Researcher: The target is a DUF424 domain-containing protein from Methanosarcinaceae: MYLKIYKNGGHVLVAACDKEVLGKALKHGNSVVEINEAFYGEELASEEELQKALEEATTANLFGEKTIKCAIKCGLIDPDSVIVIDCVPHAQAFRV

The starting binder is a nanobody: QVQLQESGGGLVQAGGSLRLSCTTSGFTSINSINSWFRQAPGEEREFVGAIYNLSGNTDYADSVKGRFTISRDNAKNTFYLQMNSLKTEDTAVYYCAKRVIGEVGPGYGFEFYWGQGTQVTVSS

Predicted structure:
């Protein structure tokens, strides 16, 4: 999985996606959602590294089946909040 | 140039309702977190709630759960805060904010863009 962590002023954003979906342009209605390499990361991470990042995240933005399954297993993502965009699972979470 | 503008603030009696609007312009991405914050005099700005524009999923601060609802109308580039069962402690300046996710650039993926704020006053 690709993983990138952003931190500012107590906010921690975790952007992660499956290896095979990075750089894809996903059709969503009349719009396109791009899984941008600069945003979702340039470095591969293990499931353990993703789990550690998600435990500290205030915001998470996730694409891909493997990434989403890991986040559900960690208890961060409710399975009912997952949507599918152009055959790619997507979920997001944030903590106040 | 991106802009956010709140409207719909005003004076309302306790137990009443008010609907705030945030109209946005200059944004090209629909992958965003659209949020409401508020700030009472002498206090820090606090989170009220948010809607993920892409999924429609929402989350709220405990103090407003069950009373406040966030929605959006993407055709109008607008998102809303419906406030019901208002209490005097809800008196604050309300700010809308937008964070663009999944794109690279200044303020994208990390920083909120902020509106100017609108006053909500709840009287007893």
């Amino acid at each position: 999985m690709y993983l990138k962590i952003y931190k500012n002023g107590g906010h921690v954003l975790v952007a992660a996606c499956d290896k095979e979906v990075l750089g894809k342009a996903l059709k969503h209605g009349n719009s396109v959602v791009e899984i941008n390499e600069a945003f979702y990361g340039e470095e591969l991470a293990s499931e353990e590294e993703l789990q550690k990042a998600l435990e500290e995240a205030t915001t998470a933005n996730l694409f891909g089946e493997k990434t989403i399954k890991c986040a559900i297993k960690c208890g961060l993502i409710d399975p009912d909040s997952v949507i599918v965009i152009d055959c790619v699972p997507h979920a997001q979470a944030f903590r106040v | 140039q991106v802009q956010l503008q709140e409207s719909g603030g005003g004076l309302v009696q306790a137990g009443g309702s008010l609907r705030l609007s945030c109209t946005t312009s200059g944004f090209t991405s629909i992958n965003s977190i659209n949020s409401w914050f508020r700030q009472a005099p002498g206090e820090e700005r606090e989170f009220v709630g948010a809607i993920y524009n892409l999924s429609g999923n929402t989350d709220y601060a405990d103090s407003v759960k069950g009373r406040f609802t966030i929605s959006r109308d993407n055709a109008k580039n607008t998102f809303y805060l419906q406030m019901n069962s208002l209490k005097t402690e809800d008196t604050a300046v309300y700010y809308c904010a937008k964070r663009v996710i999944g794109e690279v650039g200044p303020g994208y993926g990390f920083e909120f863009y902020w509106g100017q704020g609108t006053q909500v006053t709840v009287s007893s």

Where do they meet?

Modeller: Mostly on the target's strands. Numbering each chain sequentially, binder CDR1 and CDR2 lie around target H28, Q92 and F94, while CDR3 reaches target Y6, L13 and the helical F39. Structures and binding outcomes alike are computer predictions, not measurements.

Researcher: Binder Y52 in CDR2 touches target Q92, A93 and F94, hydrogen-bonding to A93's backbone. Should Y52R bind worse than the start?

Modeller: No, it is predicted to bind better and becomes the current lead. Arginine still touches target Q92 and F94 but bonds to Q92's backbone, which its flexible side chain may reach more comfortably.

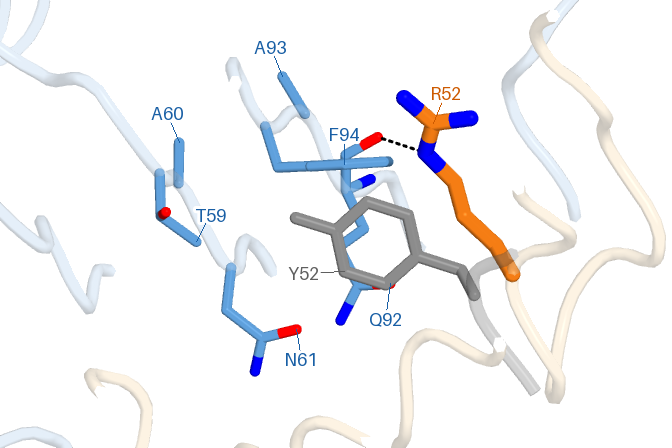
Y52R near target Q92, A93 and F94, with the old side chain gray, the new orange and the target blue. Throughout, dashed lines are the polar contacts of just the one model drawn; the text goes by what most predictions agree on, which may be fewer bonds.

Researcher: Binder L54 rests against target H28, V33 and H90, its backbone bonding to H28. True or false: L54I weakens predicted binding.

Modeller: True. Isoleucine keeps the other contacts but loses target H90, perhaps because it branches closer to the backbone.

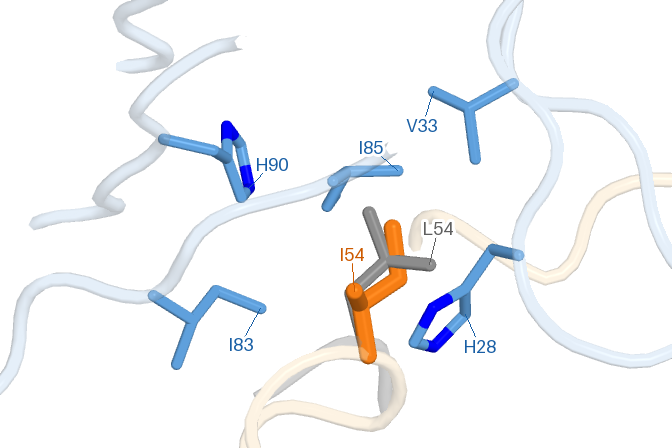
L54I beside target H28, V33 and H90.

Researcher: Binder N57 hydrogen-bonds to target S81's backbone. Is N57S a poorer binder?

Modeller: Yes, far poorer in the prediction, with no reliable placement on the target. Serine may be too short to make that bond.

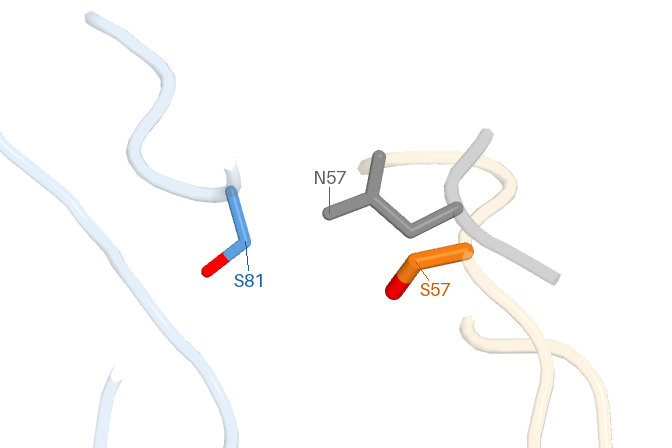
N57S beside target S81.

Researcher: Binder F110 in CDR3 lies against target Y6, K7, N8, H11 and L13. What does F110Y do to binding?

Modeller: Decline. The predicted drop is large, and the bound arrangement is uncertain. The patch may not accommodate an added hydroxyl.

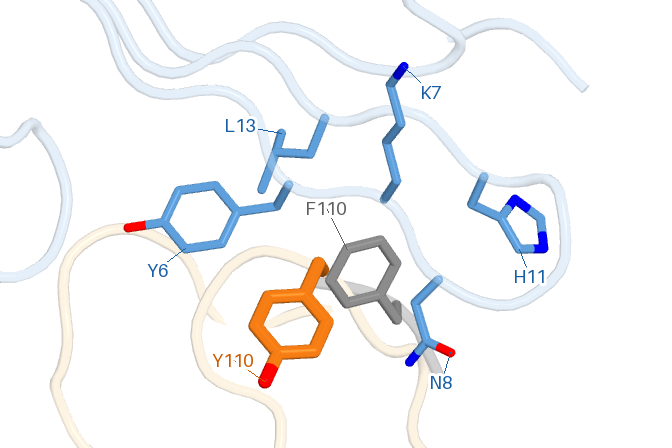
F110Y among target Y6, N8 and L13.

Researcher: Should F110T, at that same patch, bind worse than the current lead?

Modeller: Yes, it is expected to be much worse, with no trustworthy pose. Threonine probably cannot cover the surface the ring spans.

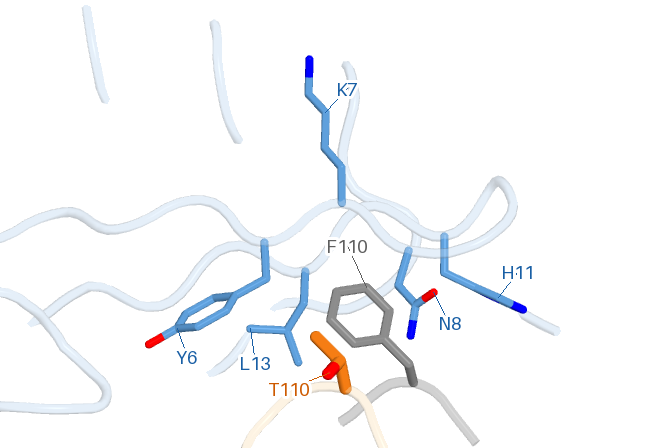
F110T among target Y6, H11 and L13.

Researcher: L54T/I101H alters the binder's leucine by target H28 and its isoleucine on target F39 and N61. True or false: binding suffers.

Modeller: True, predicted binding falls sharply, and no dependable complex emerges. Losing hydrophobic packing may be responsible, but the two changes cannot be separated.

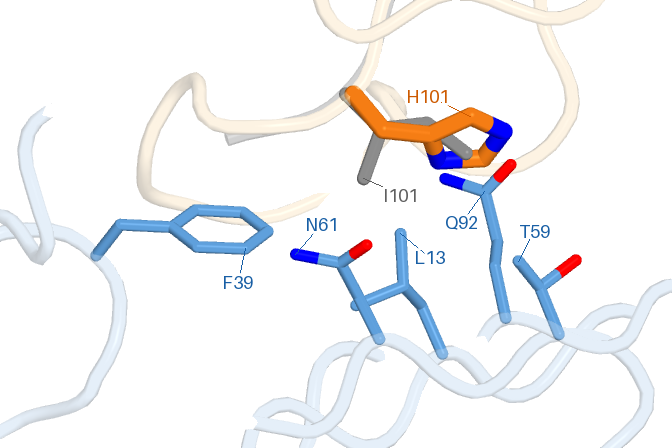
I101H overlaid on the earlier pose, near target F39 and N61.

Researcher: Binder E103 grazes target F39, and binder G107 has no lasting contact. Is E103Q/G107R a poorer binder?

Modeller: No, it is predicted to be far better, and both changes join R52 in the current lead. Neither new residue steadily touches the target, but binder Y108 gains target N36 and A38, and binder D59 gains target F94, while some CDR1 and CDR2 packing goes. Loop reshaping or the more positive charge might explain it; neither change alone can be credited.

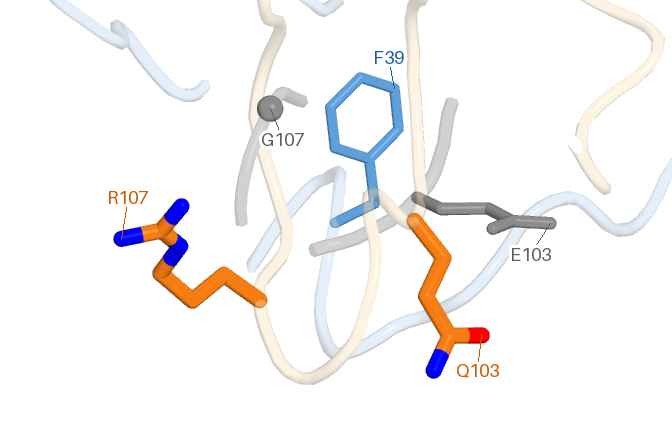
E103Q/G107R near target F39.

Researcher: Binder R52 bonds to target Q92's backbone, while binder Q103 has no steady partner. A verdict on reverting both, R52Y/Q103E?

Modeller: Decline, and a large predicted one. Tyrosine bonds to target F94's backbone instead, glutamate brushes target F39, and binder Y108 loses target N36. This fits the earlier preference for arginine, though the restored negative charge may also matter.

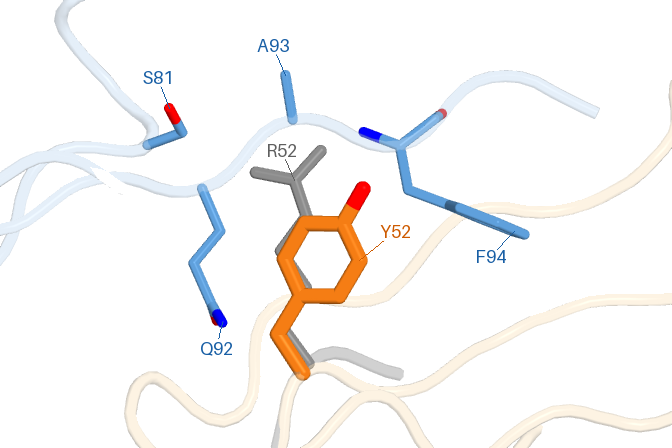
R52Y beside target Q92 and F94.

Researcher: Binder F112 leans on target H11. Should F112Q bind worse?

Modeller: Yes, far worse by the prediction, which cannot place it reliably. A flexible amide is probably a poor substitute for a ring against histidine.

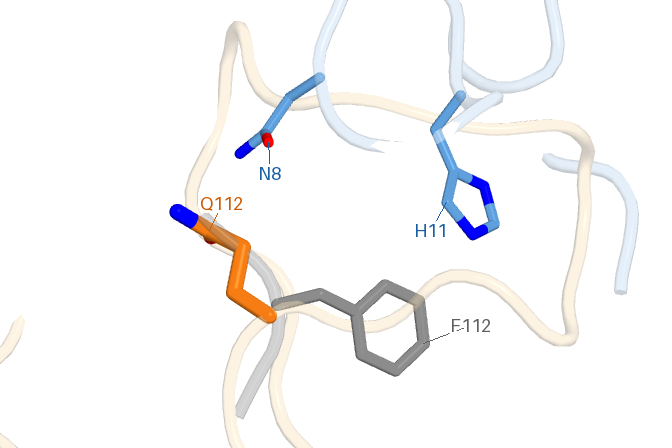
F112Q overlaid on the earlier pose, near target N8 and H11.

Researcher: Binder L54 now touches target H90 and keeps its backbone bond to target H28. True or false: L54S binds less well.

Modeller: True, modelled binding is much weaker, with no settled pose. Serine likely offers too little nonpolar bulk.

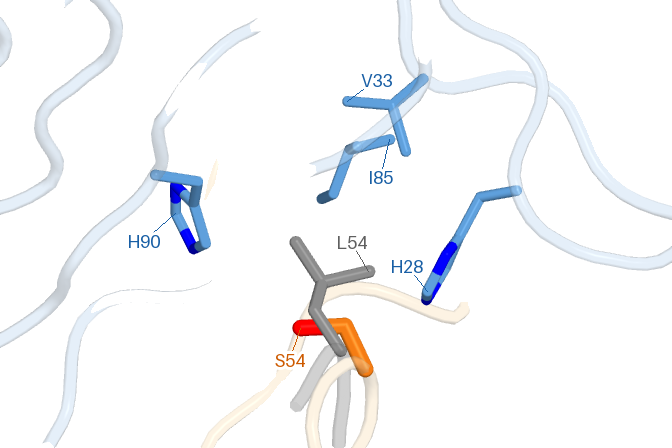
L54S overlaid on the earlier pose, near target H28 and H90.

Researcher: R52K replaces the binder's arginine on target Q92. Is this mutant poorer?

Modeller: Yes, it is predicted to be far poorer. Lysine keeps the backbone bond and touches target Q92 and F94, yet binder Y108 loses target N36 and A38. Positive charge alone seems insufficient; arginine's broad, flat tip may matter.

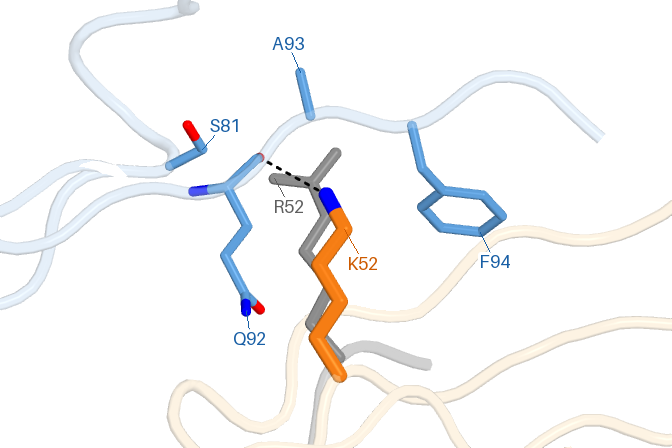
R52K beside target Q92 and F94.

Researcher: Binder R99 in CDR3 hydrogen-bonds to target T59 and the backbone of target R95. A verdict on R99L?

Modeller: Improvement. With better predicted binding, L99 enters the current lead. Leucine gives up those bonds and nestles against target T59 and F94, suggesting that nonpolar packing suits this spot better than a partly buried charge.

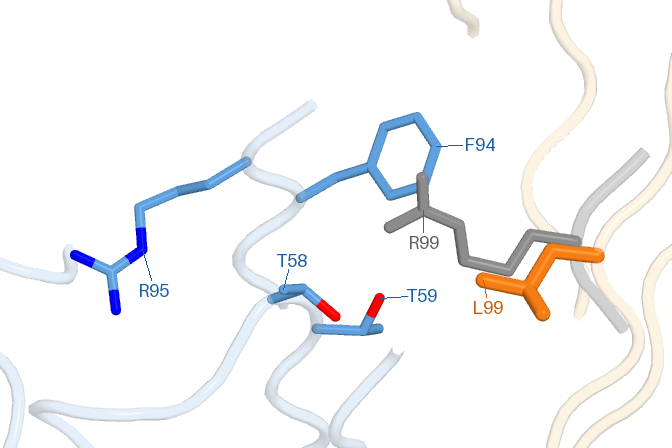
R99L near target T59, F94 and R95.

Researcher: Binder L54 still meets target H28 and H90. Should L54R bind worse than this lead?

Modeller: Yes, computed binding is far worse, with no convincing pose. A long, charged side chain probably fits badly where leucine sits.

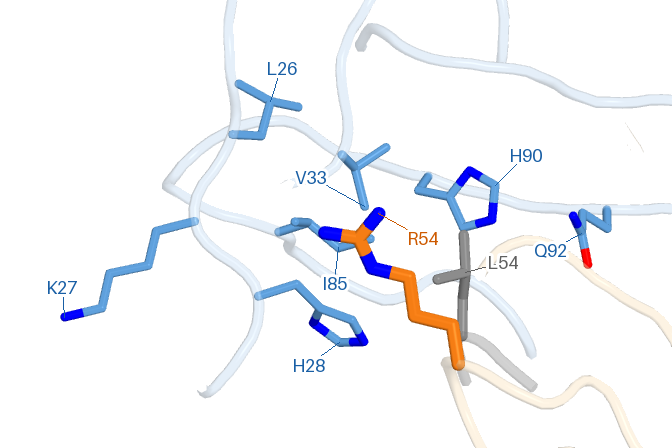
L54R overlaid on the earlier pose, near target H28, V33 and H90.

Researcher: Binder Y108 covers target N36, A38 and F39, and binder F110 covers the patch around target Y6. True or false: Y108L/F110S weakens binding.

Modeller: True, greatly, in the prediction. Leucine only skims target Y6 and N8, serine hardly reaches target L13, and binder F112 leaves target H11. Lost aromatic surface is a plausible cause, with each change's share unknown.

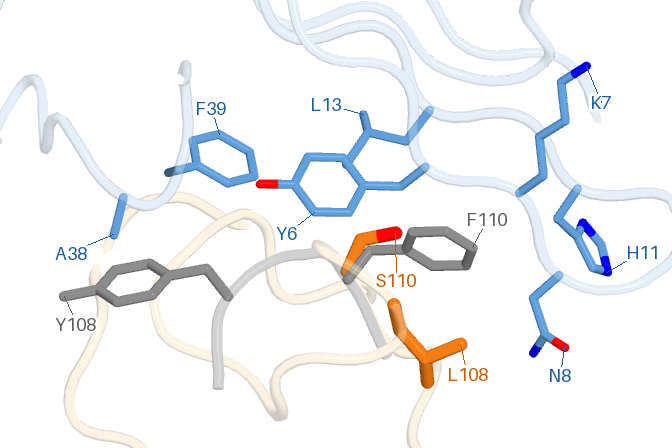
Y108L/F110S near target Y6, L13, A38 and F39.

Researcher: Is L54S poorer on the lead carrying L99, where it again replaces the leucine at target H28 and H90?

Modeller: Yes, it is expected to be much poorer. Serine hydrogen-bonds to target H90, but the H28 bond goes, as do binder N31's side-chain bonds to target N61 and Q92. The new bond apparently cannot replace leucine's packing.

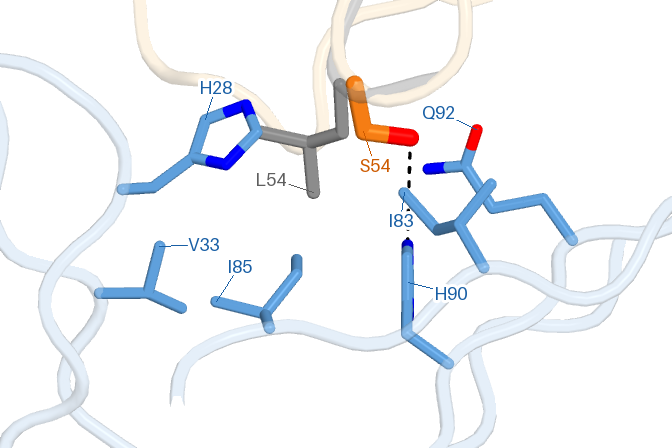
L54S near target H28, H90 and Q92.

Researcher: Binder G109 lightly brushes target Y6, L13 and F39. A verdict on G109V?

Modeller: Decline. Predicted binding drops steeply. Valine only grazes target F39, while binder Y108 loses target A38 and binder F110 loses target K7. Glycine may permit a backbone shape that seats both rings.

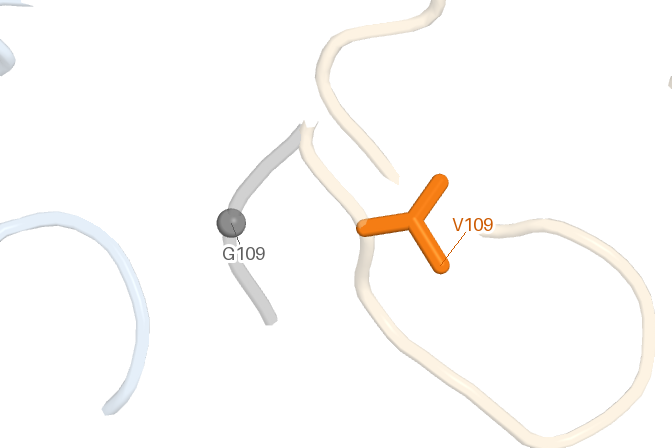
G109V with the old binder overlaid on the new pose and no target residue close enough to draw.

Researcher: Binder G102 has only a faint contact with target F39. Should G102P bind worse?

Modeller: Yes, far worse as modelled. Proline finds no steady partner, binder Y108 loses target N36 and F39, and binder L99 loses target F94. Its rigid ring probably distorts CDR3.

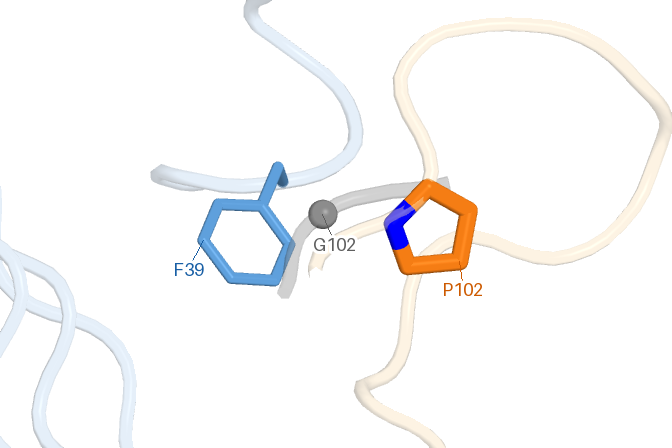
G102P near target F39.

Researcher: Binder N31 in CDR1 hydrogen-bonds to target N61 and Q92. True or false: N31I binds less well.

Modeller: True, predicted binding is weaker. Isoleucine settles against target V33 and F63, which apparently does not repay the lost bonds.

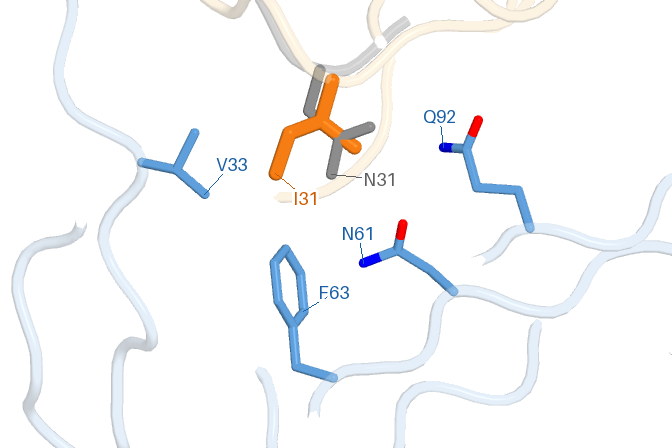
N31I among target V33, N61, F63 and Q92.

Researcher: Binder R52 touches target Q92, and binder L54 meets target H28 and H90. Is R52T/L54F a poorer binder?

Modeller: Yes, by a wide predicted margin. Phenylalanine contacts target H28, V33, I85 and H90, but threonine scarcely reaches target Q92. Losing arginine may outweigh the added packing, or the ring itself may fit poorly.

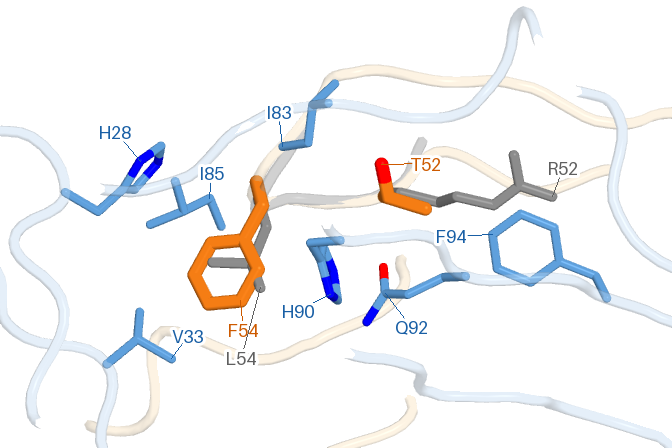
R52T/L54F near target H28, I85, H90 and Q92.

Researcher: Which design comes out best overall?

Modeller: Y52R/R99L/E103Q/G107R, predicted to bind far better than the start, with a confidently modelled interface: QVQLQESGGGLVQAGGSLRLSCTTSGFTSINSINSWFRQAPGEEREFVGAIRNLSGNTDYADSVKGRFTISRDNAKNTFYLQMNSLKTEDTAVYYCAKLVIGQVGPRYGFEFYWGQGTQVTVSS

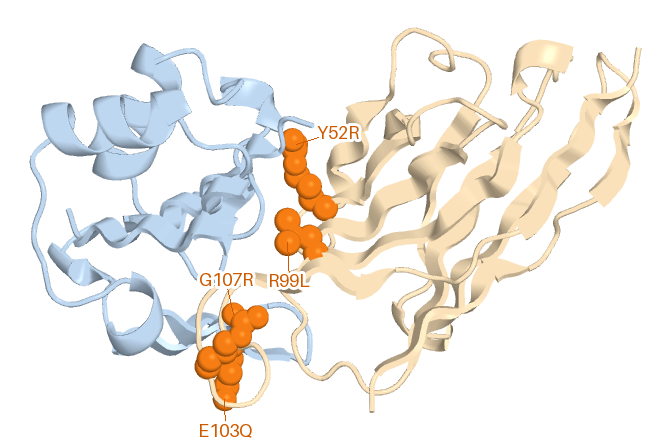
The final complex, target pale blue and binder pale orange, with the Y52R/R99L/E103Q/G107R side chains as orange spheres.

Researcher: What does this target want from a binder?

Modeller: The predictions favor CDR3 rings: binder F110 on the target's Y6 and L13 patch, F112 on target H11, and probably Y108 by target A38 and F39. They favor leucine at binder 54, against target H90, and at 99, against target T59 and F94. The preferred polar partners are binder R52 at target Q92, N31 at target N61 and Q92, and N57 at target S81's backbone. Binder Q103 and R107 are favored as a pair, despite lacking steady contacts.

They argue against replacing binder G102 or G109 with stiffer residues, making the contacts at binder 54, 110 or 112 more polar, and assuming that similar side chains are interchangeable: L54I, R52K and F110Y all lose predicted binding.